Biochemist: The target is adenylate kinase from Lachnospiraceae: MKQHIHIFGASGSGTTTIAQGICKKIGYQNFDSDNYFWLPTTDPFTMVRDRQECMRLIQNDFQSHNQWILSFSITGWGEMLLPLFDLVVFVYVPQDIRMERLKKREYERYGDRMLIGGDRYQKSLDFIEWASAYDLGTKNGRSLQKHEAWLKKVTCPVIRVDNRNLEESIQKVINAI

The starting antibody Fv is: VH: QVQLQQSGPELVRPGASVKMSCKASGYTFTDYYMHWVKQRPGQALEWIGMIFPENGITTLNQKFRGKATLNVDKSSNTAYMQLSSLTSEDSAVYYCARDDDDDDYWGQGTTLTVSS VL: DIQMTQSPASLSASVGETVTITCRASENAYYGLTWYQQKQGKSPQLLVYNVNWLAEGVPSRFSGSGSGTQFSLKINSLQPEDFGGYFCQHTYSNPHTFGGGTKLEVK

Here is the predicted structure of the unmutated complex.
Amino acid sequence: MKQHIHIFGASGSGTTTIAQGICKKIGYQNFDSDNYFWLPTTDPFTMVRDRQECMRLIQNDFQSHNQWILSFSITGWGEMLLPLFDLVVFVYVPQDIRMERLKKREYERYGDRMLIGGDRYQKSLDFIEWASAYDLGTKNGRSLQKHEAWLKKVTCPVIRVDNRNLEESIQKVINAI
Amino acid sequence: QVQLQQSGPELVRPGASVKMSCKASGYTFTDYYMHWVKQRPGQALEWIGMIFPENGITTLNQKFRGKATLNVDKSSNTAYMQLSSLTSEDSAVYYCARDDDDDDYWGQGTTLTVSS
Amino acid sequence: DIQMTQSPASLSASVGETVTITCRASENAYYGLTWYQQKQGKSPQLLVYNVNWLAEGVPSRFSGSGSGTQFSLKINSLQPEDFGGYFCQHTYSNPHTFGGGTKLEVK
């Protein structure tokens, strides 16, 4: 029975939504990697947390729970966590679907602030453009190429999920636990 | 064990082109971005761009568009950079580097001298 | 493009002193801030990645810090082998830009 699960993929692939759905069904604790990497500011995703603090916080949370799911990517900052996972789930969603979901999520989060004239307009535009480079790997950061290469470093079981249907994705991961 | 072996020094005339190589060993060549970096004597480093060897997709610094072309040969684990329309400003040491989050590996550098 | 302004350009210090080198980014560099050491005639070597993470084998007298647009590399109790070149790089966005470098020389 798998106890320490990492579910990751591109922005807009639904990794945290899958993780939360699984946790609700089987009682595991969900941790979102972005909650450690970023300071909790009013304008989110703007202030990077100190690395020692980030690692201390995430390790404390892992130690206080026997069964957990870490959602979202740790590529570029959390590679020392690899030995802790006993199941890894890679979520891939075709780019057109992923980008549509991501734009919708940005609007739900920021509303008219992300539209022309809003104080979030340029930051949301920059984020969407950055995220659109995932499949071809033409910008630094998260890319399909980096994620596929990272999966070769994983020594525990790996499953792949396309997350076109959330309930099917949740059940597929539960069946591998 | 990871090693990036770059081709030897080049002496070329202005207006010519040059192609330099970076042969990788000790790791899976197709799993990592390969970067190219320029350093003129006594000056700061400049990032030229990167290529992902598995699919050959390149990302260049805009300053080097039209100047540098990046390629790979997967069968020989070798990355290539071609520089065109050479001027004295292109005289520099050029490095290849494999980027990894907690490691990096740099080649020994290739010295290019553009002299009339 | 994110521009990196590194200071000082040169620095003289004695063995046993503590020095600090700074890099300022023209916009938020997030977590992609890296520090390198380069000895004359040699390839760069990684010191610090992700702002404050020491690379393998790097002595604990080196430390990185910073966030947003302000970053620092601190070298406590300088050793003879610490003299040489130092520079930062951001890797958050393209192009990856380097700071102008700092030459650390023995006084």

Where do they meet?

Structural biologist: Numbering sequentially, H: marks heavy-chain residues, L: light-chain residues, and no prefix the target's. The heavy chain faces the helix carrying Gln145, Lys146 and Lys152; the light chain reaches Phe37, Arg51 and Met55. Both touch the Gly137–Asn140 loop. All structures and outcomes here are computed, not measured.

Biochemist: The first candidate swaps H:Asp31 to Trp and L:Asn28 to Ser. It should bind about as well as our starting template: true or false?

Structural biologist: False; it is predicted to bind worse. H:Asp31 lies against Ala149 and salt-bridges Lys152, which Trp cannot do, while L:Asn28 has no steady partner. The variant has no reliable placement, so its contacts are unknown.

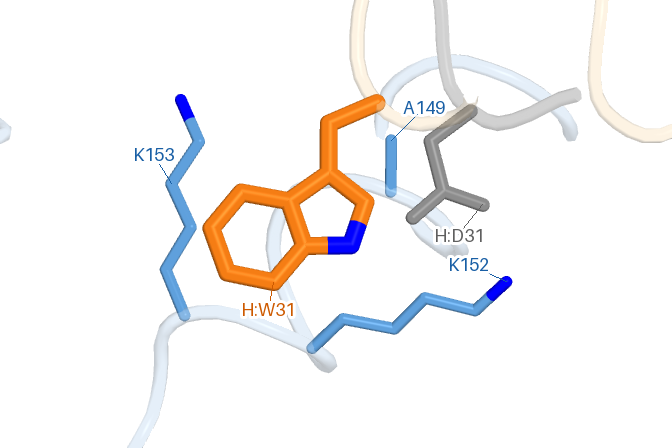
H:Asp31 to Trp near Ala149, Lys152 and Lys153, with the old side chain gray, the new orange and target residues blue. Dashes in these pictures mark polar contacts in a single prediction; the text follows the consensus of the predictions, so the two can differ.

Biochemist: Is predicted binding lower or higher after H:Asp101 to His and L:Trp53 to Gln?

Structural biologist: Far lower. H:Asp101 hydrogen-bonds to the Gly76 backbone, despite nearby Glu79, and L:Trp53 rests on Arg51 and Met55. The new contacts are uncertain, but Gln offers much less nonpolar surface.

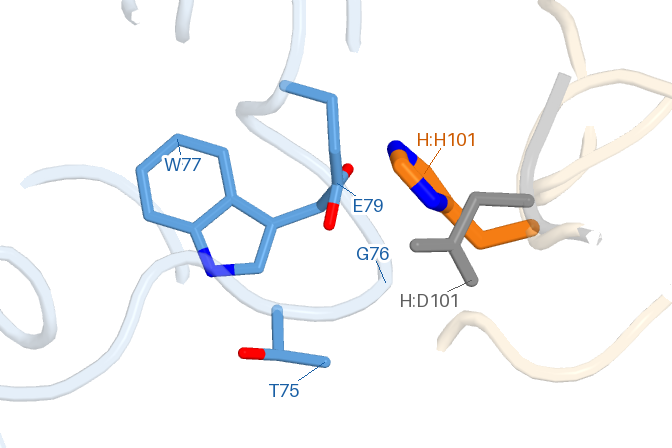
H:Asp101 to His near Gly76 and Glu79, overlaid on the template's pose.

Biochemist: Is H:Phe52 to Asn with L:Tyr31 to Met favourable?

Structural biologist: No, it is predicted to be unfavourable. The template's rings touch Gln145 and Phe37, respectively. Both rings go, and without a dependable pose neither swap can be singled out.

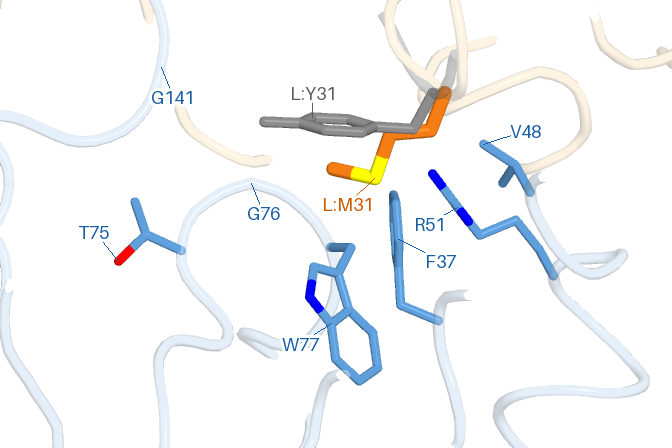
L:Tyr31 to Met near Phe37 and Trp77, overlaid on the template's pose.

Biochemist: Might H:Asp31 to Ser with H:Asp100 to Ser bind more poorly?

Structural biologist: Yes, poorer binding is expected. Ser is short and neutral, perhaps a poor partner for Lys152, though its position is uncertain. H:Asp100 has no steady contact to lose.

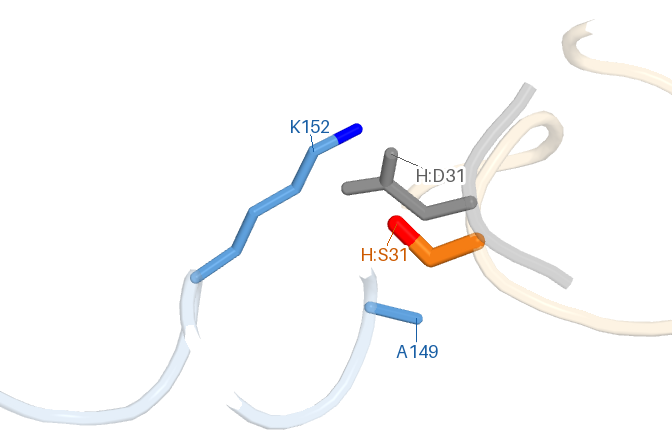
H:Asp31 to Ser beside Ala149 and Lys152.

Biochemist: Would combining H:Asn55 to Asp, H:Ile57 to Glu, L:Asn52 to Lys and L:Trp53 to Tyr give a better binder?

Structural biologist: No, a far worse one is predicted, with no clear pose. The asparagines only graze Gln145 and Asp50. Glu brings charge where H:Ile57 meets Leu136, and Tyr shrinks the ring over Arg51 and Met55; either could hurt.

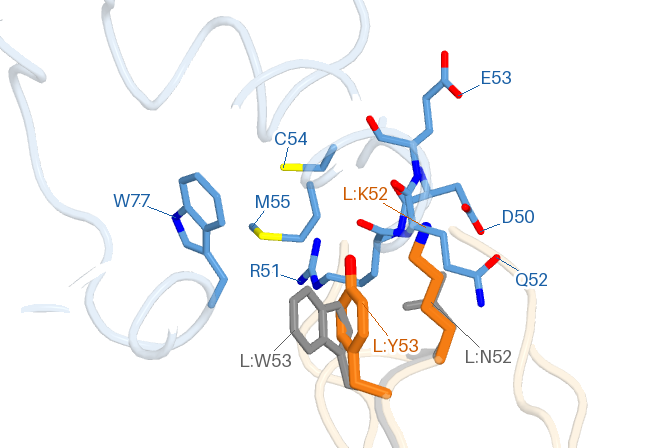
L:Trp53 to Tyr and L:Asn52 to Lys near Asp50, Arg51 and Met55, overlaid on the template's pose.

Biochemist: With H:Ile57 to Arg, H:Thr59 to Gly, H:Asp101 to Gly and L:Thr91 to Asp, does it hold on as well?

Structural biologist: No, less well in the prediction. These residues contact Leu136, Thr138, Gly76 and Asn140, respectively. The glycines remove side chains and may loosen the structure, but no trustworthy pose shows this.

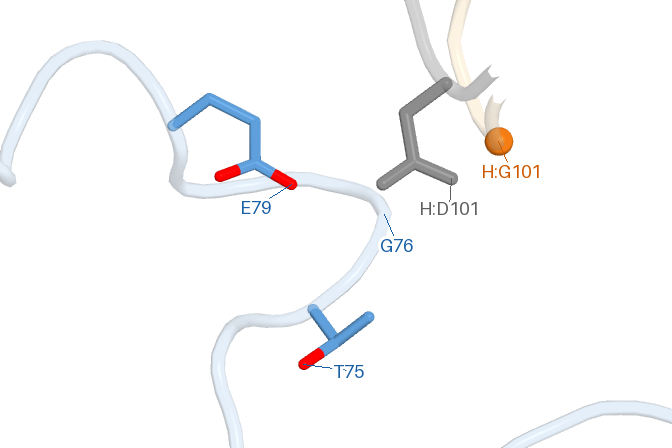
H:Asp101 to Gly near Thr75, Gly76 and Glu79.

Biochemist: Take H:Asp31 to Asn, H:Tyr32 to Pro, H:Asp100 to Ser and L:Tyr92 to Ile. Binding stays about equal: true or false?

Structural biologist: False; the prediction is worse. The tyrosines only brush Lys153 and Asn140, and Asn cannot salt-bridge Lys152. Proline might distort its loop, but with the placement unresolved, the cause stays open.

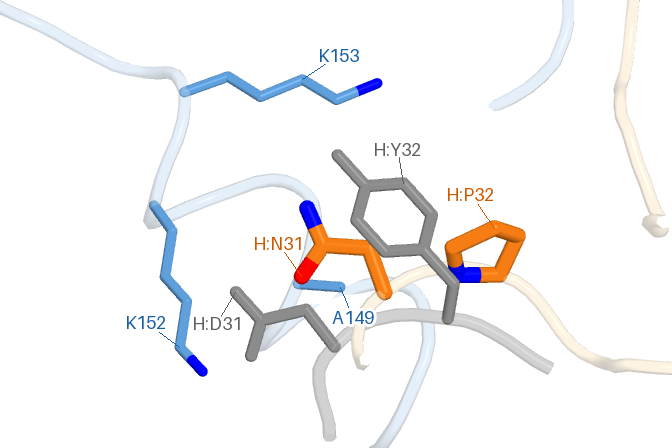
H:Asp31 to Asn and H:Tyr32 to Pro near Lys152 and Lys153.

Biochemist: Lower or higher after H:Tyr33 to Ala and L:Asn28 to His?

Structural biologist: Lower, as modelled, and the pose is doubtful. H:Tyr33 lies against Lys146 and hydrogen-bonds to the Gly137 backbone. L:Asn28 has no regular contact, so I suspect the missing ring.

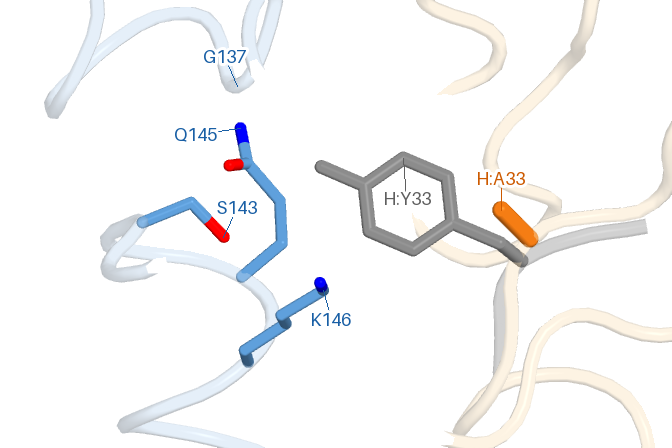
H:Tyr33 to Ala near Gly137, Gln145 and Lys146.

Biochemist: Is H:Asp100 to His with L:Tyr31 to Met favourable?

Structural biologist: No, it is predicted to be strongly unfavourable. Met again replaces the ring touching Phe37, while H:Asp100 has no stable partner. With no credible new pose, contacts don't explain so large a drop.

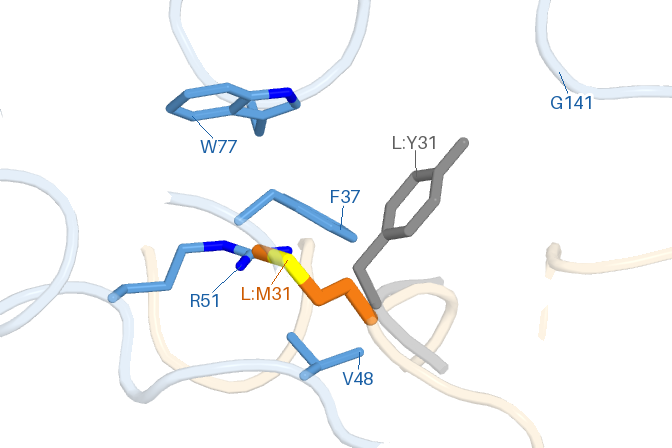
L:Tyr31 to Met near Phe37 and Val48, overlaid on the template's pose.

Biochemist: Might H:Tyr33 to Phe with L:Tyr30 to Gln bind more poorly?

Structural biologist: Yes, that is the expectation. Phe keeps a ring for Lys146 but lacks the hydroxyl for Gly137; L:Tyr30 just skims Phe45. The variant's fit is too uncertain to blame either.

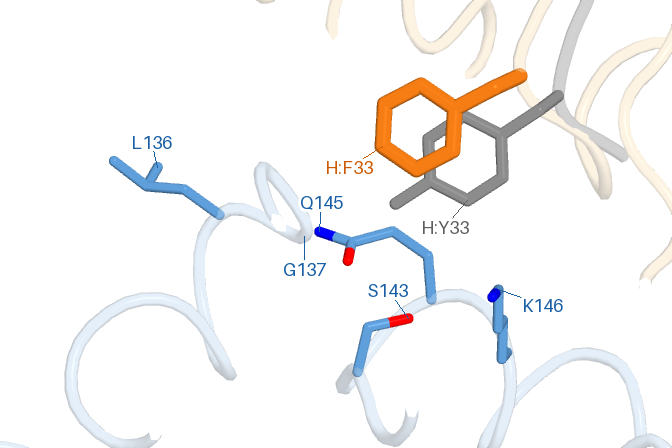
H:Tyr33 to Phe near Gly137 and Lys146.

Biochemist: Would L:Asn52 to Tyr with L:Trp53 to Glu give a better binder?

Structural biologist: No, a far worse one is predicted, without a settled pose. L:Asn52 hardly reaches Asp50. Glu could in principle pair with Arg51, but every L:Trp53 replacement accompanies a large loss, suggesting this patch prefers a broad ring.

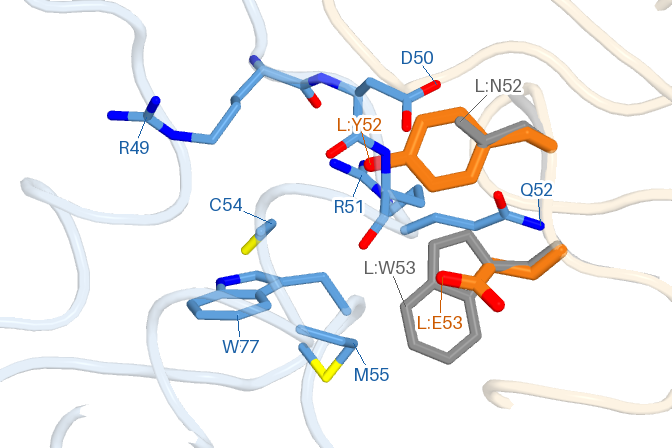
L:Trp53 to Glu and L:Asn52 to Tyr near Asp50, Arg51 and Met55, overlaid on the template's pose.

Biochemist: Does H:Asp31 to Thr with L:Asn50 to Pro hold on as well?

Structural biologist: No, a weaker hold is predicted. Thr may suit Lys152 poorly, and Pro may constrain the loop where L:Asn50 grazes Gly76 and Trp77. No firm pose confirms either idea.

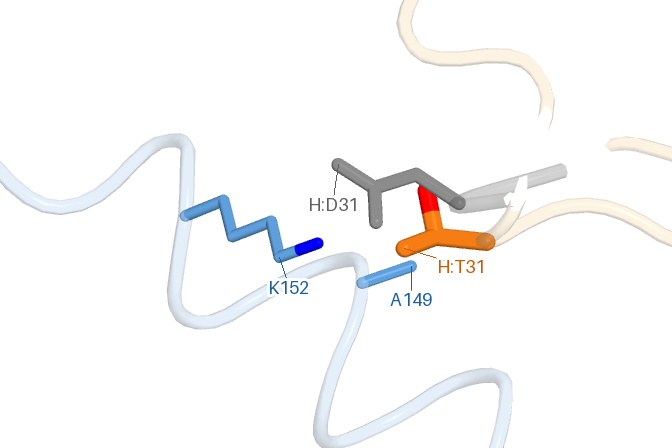
H:Asp31 to Thr beside Ala149 and Lys152.

Biochemist: Now H:Asp31 to Asn and L:Tyr31 to Asn. About equal to the template: true or false?

Structural biologist: False; it is predicted to bind far better, and becomes the template. H:Asn31 hydrogen-bonds to Lys152, so the salt bridge appears dispensable. L:Asn31 touches Trp38 as well as Phe37, perhaps because a smaller residue lets the loop settle closer. L:Ser67 gains Met47, although H:Tyr33 loses its Gly137 bond and H:Asp100 nears the like-charged Glu79. Neither swap is tested alone.

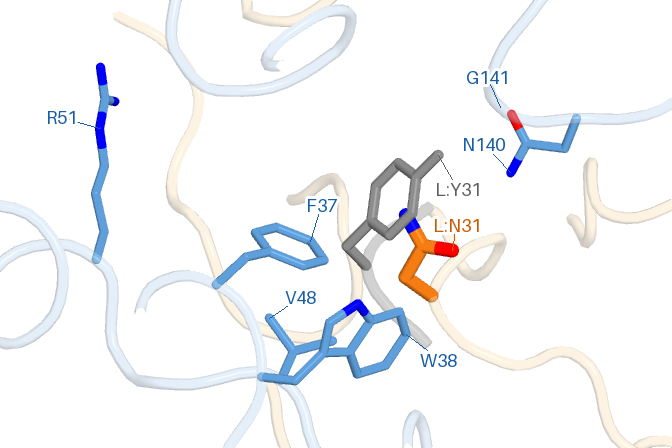
L:Tyr31 to Asn near Phe37 and Trp38.

Biochemist: From there, lower or higher after H:Tyr33 to Phe and L:Asn50 to Asp?

Structural biologist: Far lower in the prediction, with no convincing pose. H:Tyr33 now just rests on Lys146, which Phe could also do. L:Asn50 touches Phe37 and hydrogen-bonds to the Gly76 backbone; Asp cannot donate such a bond from its side chain, making it the likelier cause.

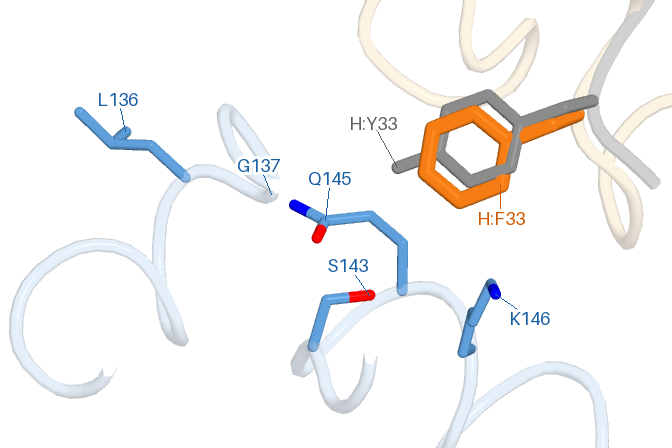
H:Tyr33 to Phe near Gln145 and Lys146.

Biochemist: Is H:Asp100 to Leu with L:Asn52 to Asp favourable?

Structural biologist: No, it is predicted to be very unfavourable, even though Leu removes a charge near Glu79. L:Asn52 now hydrogen-bonds to the Val48 backbone. Asp might forfeit that and repel Asp50, though the new contacts are unresolved.

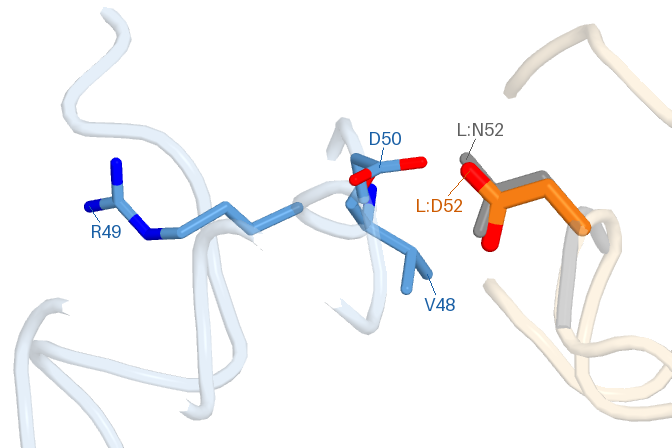
L:Asn52 to Asp near Val48, Arg49 and Asp50, overlaid on the template's pose.

Biochemist: Might H:Ile57 to Val with L:Asn31 to Ala bind more poorly?

Structural biologist: No; it should bind better, and becomes the template. L:Ala31 still touches Phe37 and Trp38, suggesting a methyl suffices there. H:Val57, like the Ile it replaces, has no steady contact. Elsewhere, H:Asp102 salt-bridges Arg51, L:Tyr92 meets Trp130 and L:Ser93 meets Lys139, while H:Tyr33 eases off Lys146 and L:Ser67 leaves Met47. A slight repositioning may explain the gain.

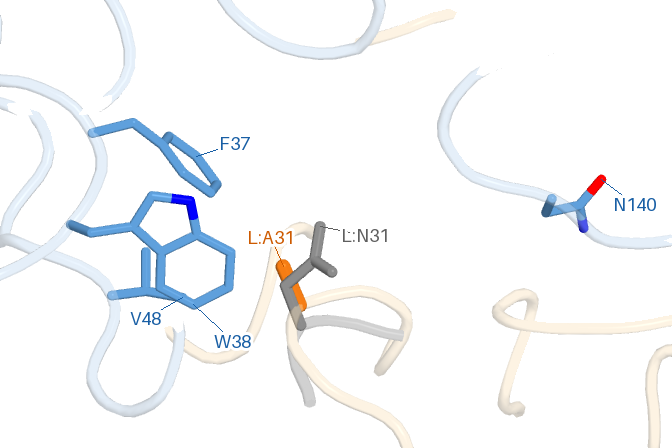
L:Asn31 to Ala near Phe37 and Trp38.

Biochemist: Would H:Tyr33 to Phe, L:Gly32 to Asp, L:Tyr92 to Trp and L:Ser93 to Gln give a better binder?

Structural biologist: Yes, a better one is predicted, and all four carry forward. H:Phe33 settles against Gln145 and Lys146, which Tyr only grazed. L:Asp32 salt-bridges Arg142, where Gly had no steady partner. L:Trp92 keeps the Trp130 contact, its backbone hydrogen bond moving from Asn140 to Gly141. L:Gln93 merely brushes Lys139, and L:Thr91 loses its Asn140 bond. The added salt bridge and packing plausibly outweigh those losses, but no swap is isolated.

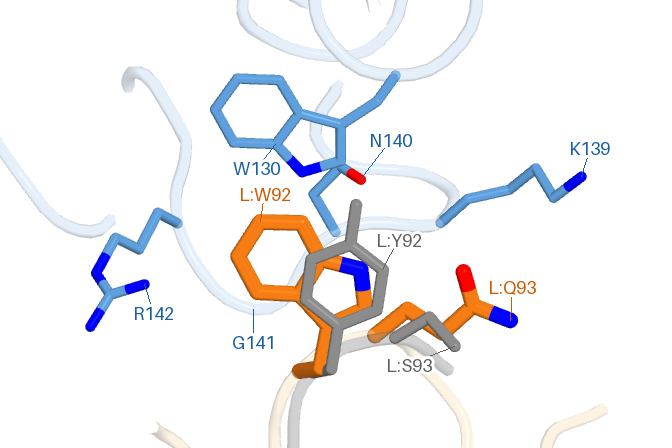
L:Tyr92 to Trp and L:Ser93 to Gln near Trp130, Lys139 and Gly141.

Biochemist: Which design is best overall?

Structural biologist: That last candidate, predicted to bind far better than the start, with a confidently modelled interface: VH: QVQLQQSGPELVRPGASVKMSCKASGYTFTNYFMHWVKQRPGQALEWIGMIFPENGVTTLNQKFRGKATLNVDKSSNTAYMQLSSLTSEDSAVYYCARDDDDDDYWGQGTTLTVSS VL: DIQMTQSPASLSASVGETVTITCRASENAYADLTWYQQKQGKSPQLLVYNVNWLAEGVPSRFSGSGSGTQFSLKINSLQPEDFGGYFCQHTWQNPHTFGGGTKLEVK

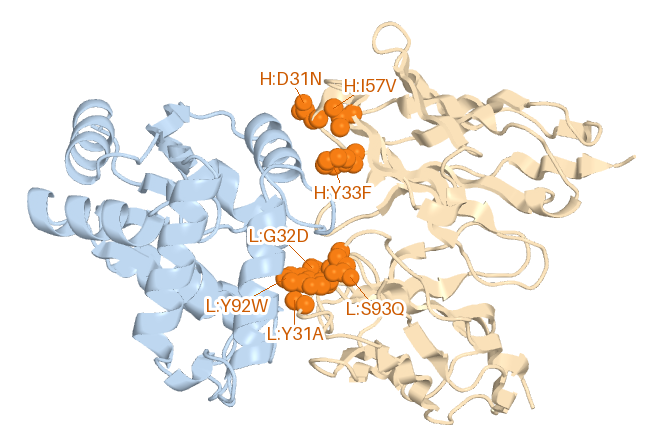
The final complex, target pale blue and binder pale orange, with side chains differing from the start as orange spheres.

Biochemist: So what does this target want?

Structural biologist: On the light chain, the predictions favour a broad aromatic at L:Trp53, spanning Phe37, Val48, Arg51, Cys54, Met55 and Trp77. Beside it, the neutral amides L:Asn50 and L:Asn52 bond to the Gly76 and Val48 backbones. They also favour something small like L:Ala31 against Phe37 and Trp38, an acid at L:Asp32 for Arg142, and an aromatic at L:Trp92 against Trp130.

On the heavy chain, they favour rings at H:Phe33 and H:Phe52 along the Gln145–Ala149 stretch, with H:Asn31 facing Lys152. H:Asp100, which finally pairs with Lys153, and H:Asp101, against Gly76, are worth keeping despite Glu79.

The predictions discourage replacing L:Trp53, turning its neighbouring asparagines into acids, stripping the heavy chain's rings, or putting proline into these loops. Since swaps always come in groups, each preference remains an inference.